User: What am I looking at, and how does the starting antibody Fv sit on its target, a YtkA-like domain-containing protein from Mycobacterium?

Target: MLTGAFLAEAAATVDNKLNVQGGVLSKFTVGPDRVARVVLVVLTLPDGEDSELRVDVEMKPPTLDASQHTSFDAPRVSVGEFPGFAFFPLETRLPFDGRWVIEVSCGDSLISLPLVIDEWSPQSLGI

Starting design: VH: EVQLVESGGGLVQPGGSLRLSCAASGFTFIYSTIHWVRQAPGKGLEWVARIAPYDGSTNYADSVKGRFTISADTSKNTAYLQMNSLRAEDTAVYYCAREDGRKPFSGLDYWGQGTLVTVSS VL: DIQMTQSPSSLSASVGDRVTITCRASQDVYKFLAWYQQKPGKAPKLLIYSADKLQSGVPSRFSGSGSGTDFTLTISSLQPEDFATYYCQQELSVTFTFGQGTKVEIK

Modelled complex:
Amino acid sequence: MLTGAFLAEAAATVDNKLNVQGGVLSKFTVGPDRVARVVLVVLTLPDGEDSELRVDVEMKPPTLDASQHTSFDAPRVSVGEFPGFAFFPLETRLPFDGRWVIEVSCGDSLISLPLVIDEWSPQSLGI
Amino acid sequence: EVQLVESGGGLVQPGGSLRLSCAASGFTFIYSTIHWVRQAPGKGLEWVARIAPYDGSTNYADSVKGRFTISADTSKNTAYLQMNSLRAEDTAVYYCAREDGRKPFSGLDYWGQGTLVTVSS
Amino acid sequence: DIQMTQSPSSLSASVGDRVTITCRASQDVYKFLAWYQQKPGKAPKLLIYSADKLQSGVPSRFSGSGSGTDFTLTISSLQPEDFATYYCQQELSVTFTFGQGTKVEIK
Repeated sequence: MLTGAFLAEAAATVDNKLNVQGGVLSKFTVGPDRVARVVLVVLTLPDGEDSELRVDVEMKPPTLDASQHTSFDAPRVSVGEFPGFAFFPLETRLPFDGRWVIEVSCGDSLISLPLVIDEWSPQSLGI
Repeated sequence: EVQLVESGGGLVQPGGSLRLSCAASGFTFIYSTIHWVRQAPGKGLEWVARIAPYDGSTNYADSVKGRFTISADTSKNTAYLQMNSLRAEDTAVYYCAREDGRKPFSGLDYWGQGTLVTVSS
Repeated sequence: DIQMTQSPSSLSASVGDRVTITCRASQDVYKFLAWYQQKPGKAPKLLIYSADKLQSGVPSRFSGSGSGTDFTLTISSLQPEDFATYYCQQELSVTFTFGQGTKVEIK
């Protein structure tokens, strides 16, 4: 069961705690290769005896085009005792500028996150 | 004019190492992505790795992860492929190719001539 | 990884024939698919990008079509210089993948 989700620039586990850099993130400027490099952080509660959680991610473009899909398996240990967490790198090419919707689901839980993508420029790269 | 020139191929024993170079000219190197693509004798094309010189980010084919490292020197407009723990199946012609960042999703529009790597006991 | 399945693996044709090669992606790649021509001993040459856009300097007898998962390269009237191996390649993922190739041979 998901109780929260957000995007960040980075995440790590330090002393069994979640450490987050650059969260909550809702905008990303892609470089010349059009790759978004963000981290999905999910907050979890135990809801069964399964040893792993399946987190499905649907990235809905701002256009009428089809969504991109990916999935992650979080180890049962990452849900732990209450509260639990996991984090996953999302590294994908996003061909369209504008407001994407990142839908994160696990079982019956669904959380929608905005991600605004804009195009690089020589000035945005500092060159 | 856009040019890519590979060098550094040769004969190496299994478990050995080799470093390939891709010297680029005629375009703005930092805006492009440089790819390595290999072709084993009589076989098809296999993508190997990429680097985006503007931030140094890299991606690898599963067949080479942990053994190969791609890098770039923007002051020399050159990309490198460090190949370690080489195996017989790494025997191929290695091409470097450009992806133009100003025209994303426009294919690998320029290729070098290729450099042969032979891994044999 | 996005797998690319190319068909046929080889074909024989005569000069003037219309040749069609297909490519299927394991996932939706929108229109981000390229086609390459390779002759023996040479580097590949880009023919088509973005599914249907002709690269500069490529003859107009080459055309591409498709979107999503199914793509086609067509040579409207085969010429002697077109006997080669053809590859499709998806460019949506950070990890590029090529089809297995289609060898076009003289009949």

Model: HC and LC mark the antibody's heavy and light chains, each numbered sequentially. HC Y31 and Y54 lie against a largely hydrophobic target patch that includes P32, W120, L125 and I127. HC R50, D55 and E99 form salt bridges with target D33, R37 and R93 respectively, while HC F105 and several LC residues gather around target R93 and P95. All structures and outcomes here come from a prediction model, so real binding may differ.

User: What does HC Y31L do?

Model: Predicted binding is stronger, making this the best design so far. The smaller leucine in CDR-H1 keeps target W120 and I127 but gives up P122 and L125, so the contacts don't explain the gain.

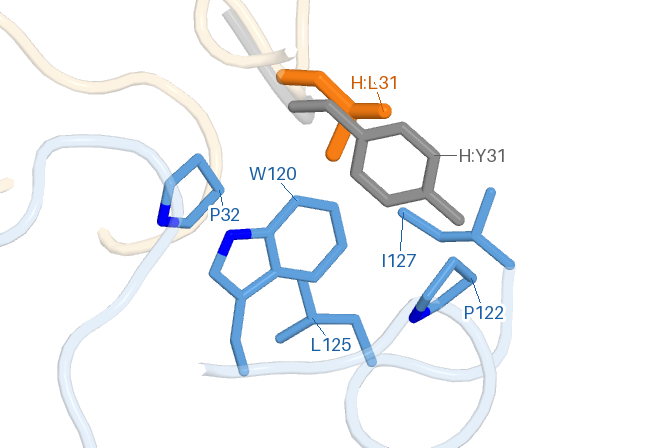
HC Y31L near target W120, P122, L125 and I127, with the old side chain gray, the new one orange and target residues blue. Each close-up shows one of several predicted models, with close polar atoms joined by dashes; the text goes by what most predictions agree on, which may be fewer bonds.

User: And LC S93A?

Model: Predicted binding is unchanged, so serine stays. Either residue only grazes target R93, suggesting that the hydroxyl contributes little.

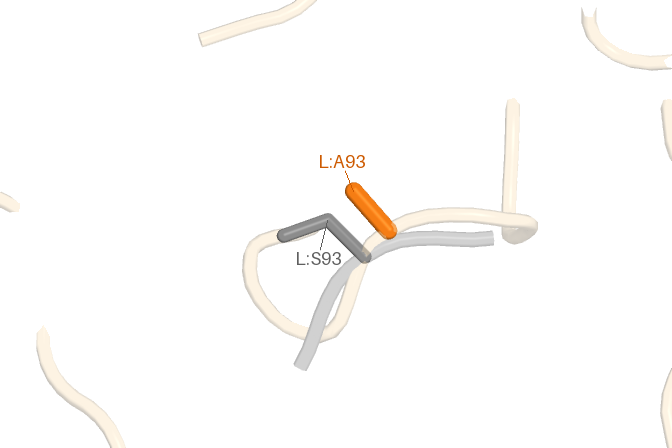
LC S93A, with no target residue close enough to draw.

User: What about HC L31K/T33Y with LC E91D?

Model: This variant comes out behind in the prediction. Lysine loses target W120, and HC Y54 loses target G31 and P32, although the new tyrosine rests against target D33. LC 91 keeps its backbone hydrogen bond to target R93. A charge may suit the hydrophobic patch poorly, but no substitution is isolated.

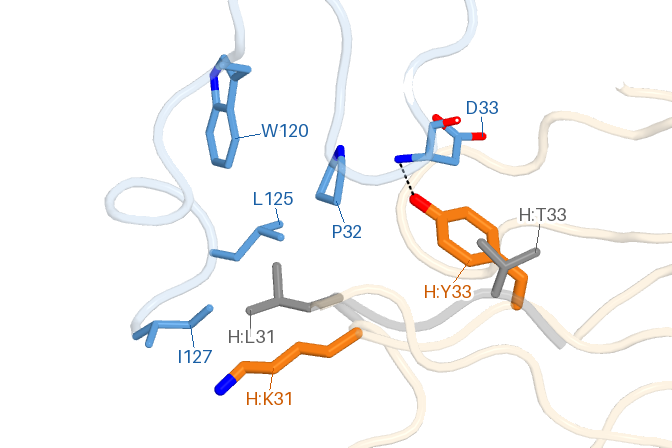
HC L31K/T33Y near target P32, D33, W120 and I127.

User: How does LC S93I/F96L fare?

Model: The modelled interface deteriorates. Isoleucine only brushes target T92 and R93, while leucine largely loses the contact phenylalanine makes with that arginine. An aromatic face suits arginine's flat, charged end, so losing it may be the cost.

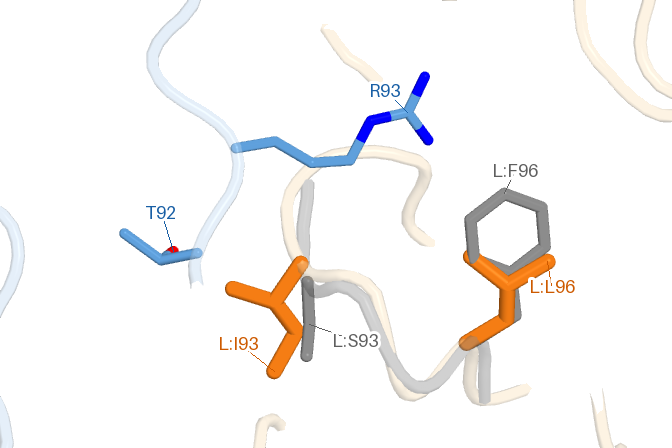
LC S93I/F96L beside target T92 and R93.

User: What happens with LC L92D?

Model: It is predicted to be harmful. Leucine lies against target Q68 and P95, whereas aspartate hardly reaches Q68 and leaves P95. LC Y30 also loses its hydrogen bond to the target A66 backbone. A short, charged side chain probably covers proline's nonpolar ring poorly.

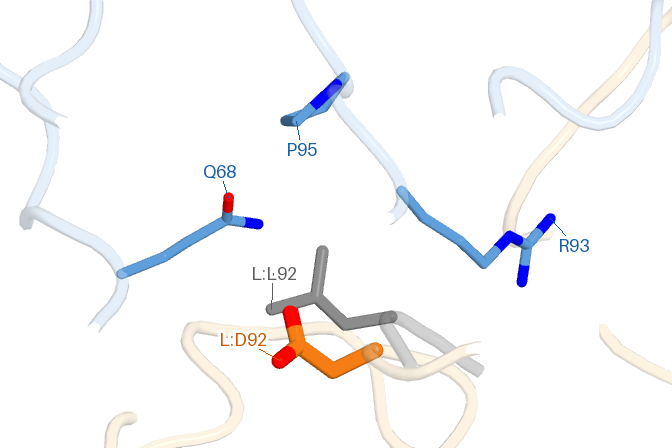
LC L92D beside target Q68, R93 and P95.

User: And LC Y30S?

Model: It is predicted to be harmless, but is not carried forward. Serine trades the tyrosine's contacts with target D65, A66, Q68, P95 and F96 for a hydrogen bond to D65. The CDR-L1 ring appears dispensable despite its broad footprint.

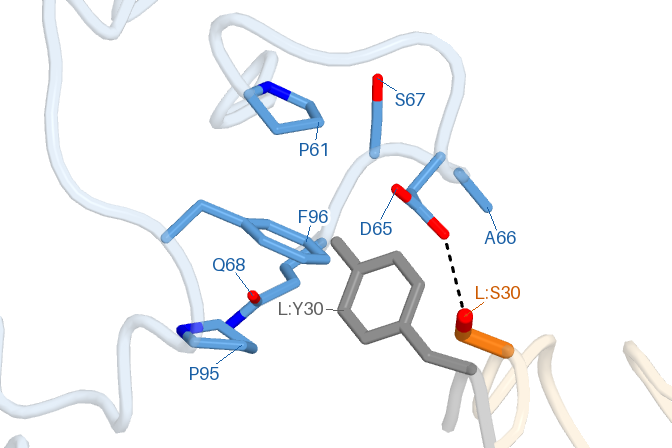
LC Y30S near target D65, A66, Q68, P95 and F96.

User: What does HC R50L do?

Model: Predicted binding is much weaker. This CDR-H2 arginine forms a salt bridge with target D33, which leucine scarcely reaches, and HC N59 loses its hydrogen bond to target E91. Those losses seem to outweigh any relief from removing a positive charge near target R37.

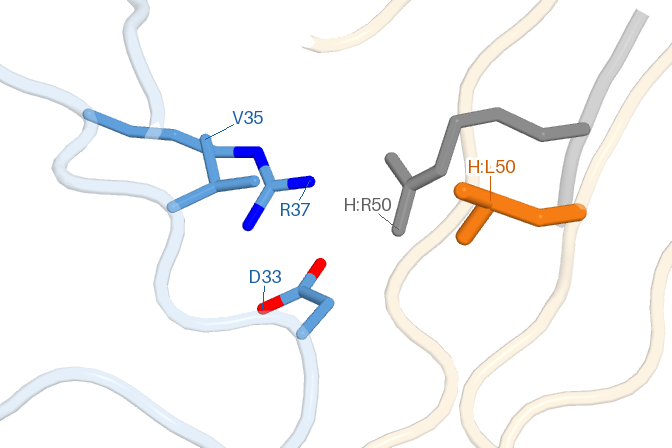
HC R50L near target D33, V35 and R37.

User: How about HC Y54N?

Model: Predicted binding is reduced. Asparagine still meets target P32 and L125 but loses G31 and D33. The broad ring probably covers this loop better than a small amide can.

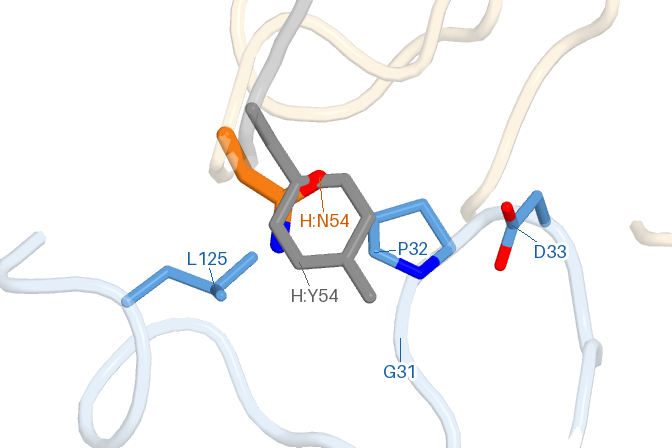
HC Y54N beside target G31, P32, D33 and L125.

User: And HC G101F?

Model: The prediction is about level, so glycine stays in CDR-H3. Phenylalanine settles against target P32 and D33, but HC Y54 loses target G31 and P32, and HC L31 loses target W120. The gains and losses may cancel.

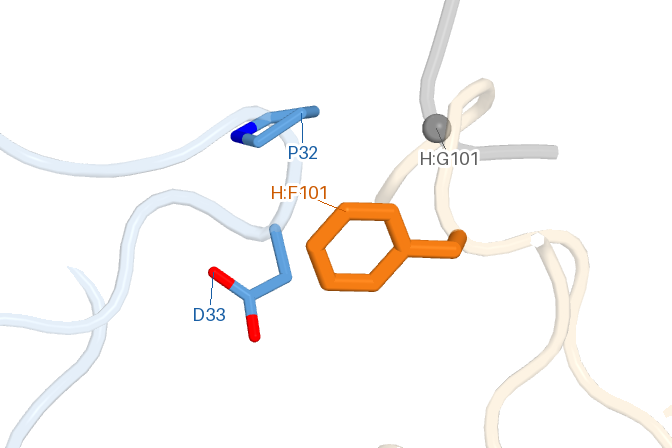
HC G101F beside target P32 and D33.

User: What about HC S57G with LC Y30L/E91D?

Model: The modelled interface improves, and this becomes the best design so far. Glycine gives up serine's hydrogen bond to target R37. Leucine keeps target D65, A66 and F96 but loses Q68, P95 and the hydrogen bond to A66. LC D91 retains the backbone hydrogen bond to target R93, and LC L92 gains one. That bond may help, but no single substitution can take the credit.

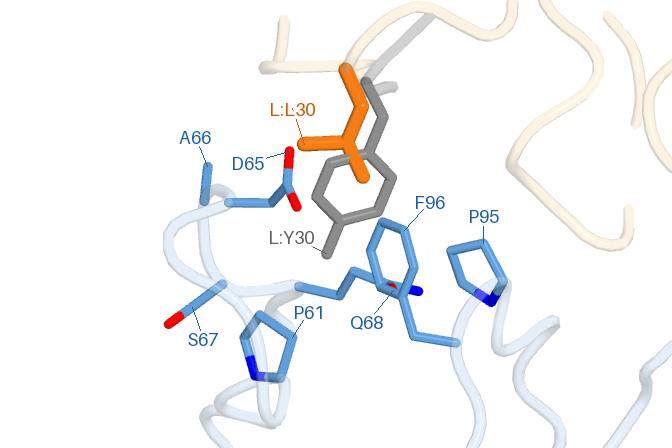
LC Y30L near target D65, A66, Q68, P95 and F96.

User: How does HC G57R/N59Y with LC L92M fare?

Model: Predicted binding is weaker. Arginine hydrogen-bonds to the target V35 backbone but brings its positive charge close to target R37, whose salt bridge with HC D55 disappears. Tyrosine loses asparagine's hydrogen bond to target E91, and methionine loses target Q68, P95 and the bond to R93. Any of these could contribute.

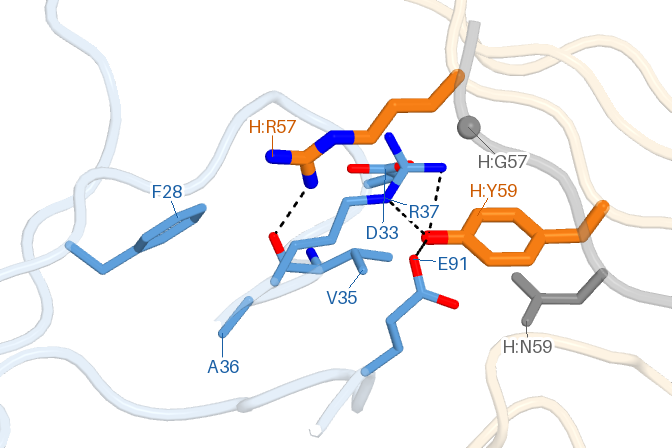
HC G57R/N59Y near target V35, R37 and E91.

User: And HC Y54G/D55K/G57W?

Model: This variant falls behind in the prediction. Tryptophan reaches target F28, V35 and R37, but glycine abandons target G31, P32 and L125, and lysine cannot keep aspartate's salt bridge with R37. The new contacts apparently fail to compensate.

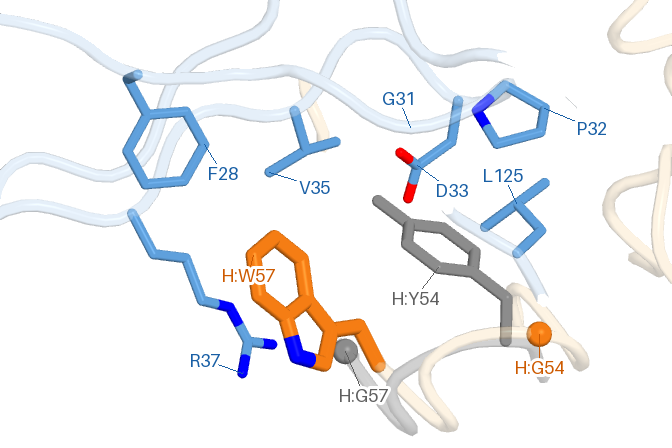
HC Y54G/G57W near target F28, P32, V35, R37 and L125.

User: What does HC R102K do?

Model: Predicted binding is unchanged, and arginine stays. The charge is preserved, and neither side chain holds a consistent contact with the target here.

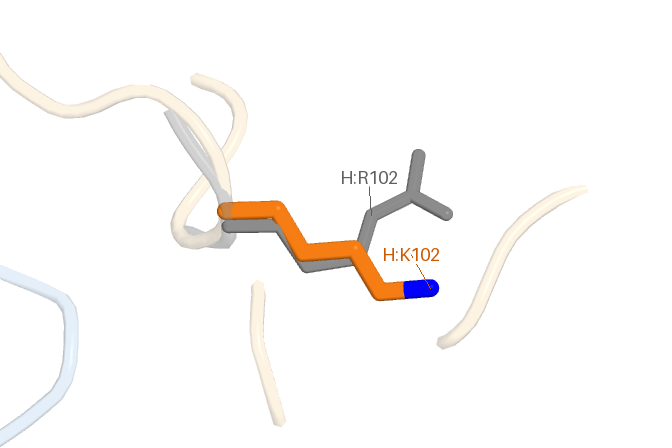
HC R102K, with no target residue close enough to draw.

User: How about HC G101L?

Model: It is predicted to be harmless, with no gain to carry forward. Like phenylalanine, leucine meets target P32 and D33. However, the HC D55 salt bridge to target R37 disappears, as do the backbone bonds from LC D91 and L92 to target R93. Bulk here seems to trade one contact for another.

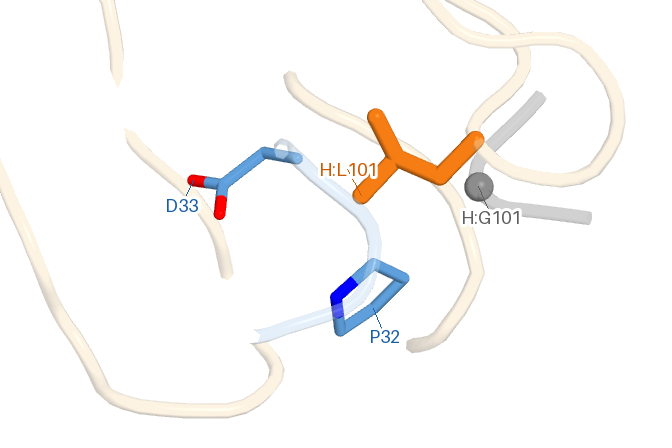
HC G101L beside target P32 and D33.

User: What about HC L31Y with LC L92Y?

Model: This variant comes out ahead in the prediction and becomes the best design so far. The restored HC tyrosine adds target P122 to W120 and I127. The LC tyrosine keeps target Q68 and P95 and hydrogen-bonds to Q68, though the backbone bond to R93 goes. HC T33 gains target P32 and D33, while the HC R50 and D55 salt bridges are lost. Since leucine is favored at HC 31 in the earlier comparison, LC Y92 may drive the gain, but it is not tested alone.

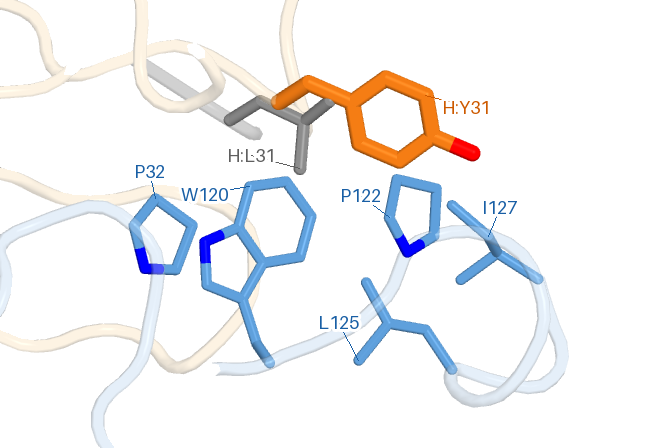
HC L31Y near target W120, P122 and I127.

User: And LC L30Y/F96W?

Model: The modelled interface deteriorates sharply. Tyrosine regains its hydrogen bond to the target A66 backbone but loses target F96. Tryptophan still lies against target R93, while HC T33 loses target P32 and D33. The larger rings may shift the fit, though the contacts don't explain so large a drop.

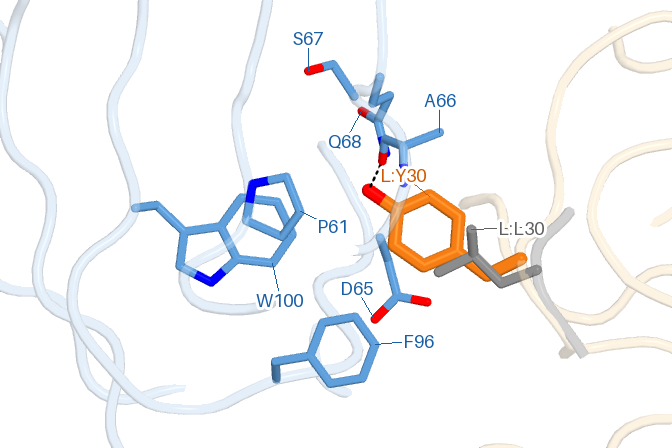
LC L30Y near target D65, A66 and F96.

User: What happens with HC Y31K/A52L/F105W?

Model: Predicted binding is greatly reduced. Lysine loses target W120, P122 and I127. Leucine keeps alanine's contact with target D33, and tryptophan keeps phenylalanine's with target R34, R93 and P95. The HC R50 salt bridge returns without rescuing the variant. Uncovering the hydrophobic patch is a plausible cause, though crowding by the larger residues could contribute.

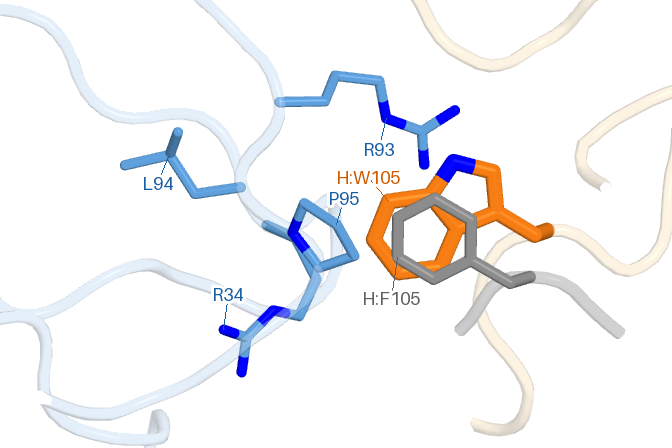
HC F105W beside target R34, R93, L94 and P95.

User: Which design is best overall, and what does this target want?

Model: The best carries HC S57G and LC Y30L/E91D/L92Y, with HC 31 back to tyrosine. It comes out far ahead of the start in the prediction, with a confidently modelled interface.

Final design: VH: EVQLVESGGGLVQPGGSLRLSCAASGFTFIYSTIHWVRQAPGKGLEWVARIAPYDGGTNYADSVKGRFTISADTSKNTAYLQMNSLRAEDTAVYYCAREDGRKPFSGLDYWGQGTLVTVSS VL: DIQMTQSPSSLSASVGDRVTITCRASQDVLKFLAWYQQKPGKAPKLLIYSADKLQSGVPSRFSGSGSGTDFTLTISSLQPEDFATYYCQQDYSVTFTFGQGTKVEIK

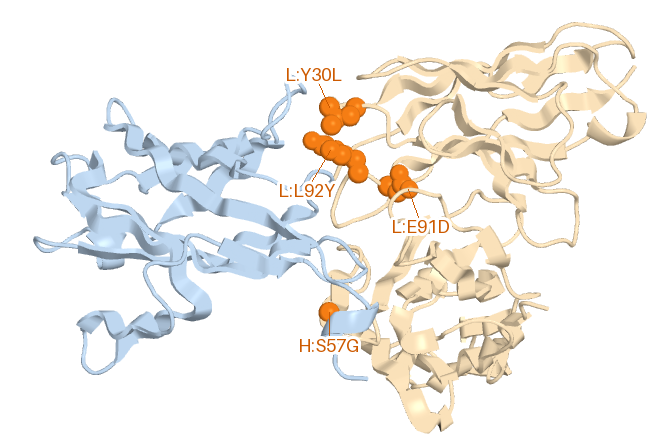
The whole final complex, with the target pale blue, the binder pale orange and side chains that differ from the start as orange spheres.

The predictions favor leucine or tyrosine at HC 31 against target W120 and I127, and tyrosine at HC 54 over target P32 and L125. Around target R93 and P95, they favor keeping phenylalanine at HC 105 and LC 96, the HC E99 salt bridge, and tyrosine or leucine at LC 92. HC 50 does far better as arginine than leucine, although its salt bridge is absent from the final model. LC 30 tolerates smaller side chains, while extra bulk at HC 101 brings no gain.

The predictions disfavor leucine at HC 50, asparagine at HC 54 and aspartate at LC 92. Lysine at HC 31, positive charges at HC 55 or 57, and tryptophan at HC 105 or LC 96 also look worth avoiding, though that evidence comes only from combined substitutions.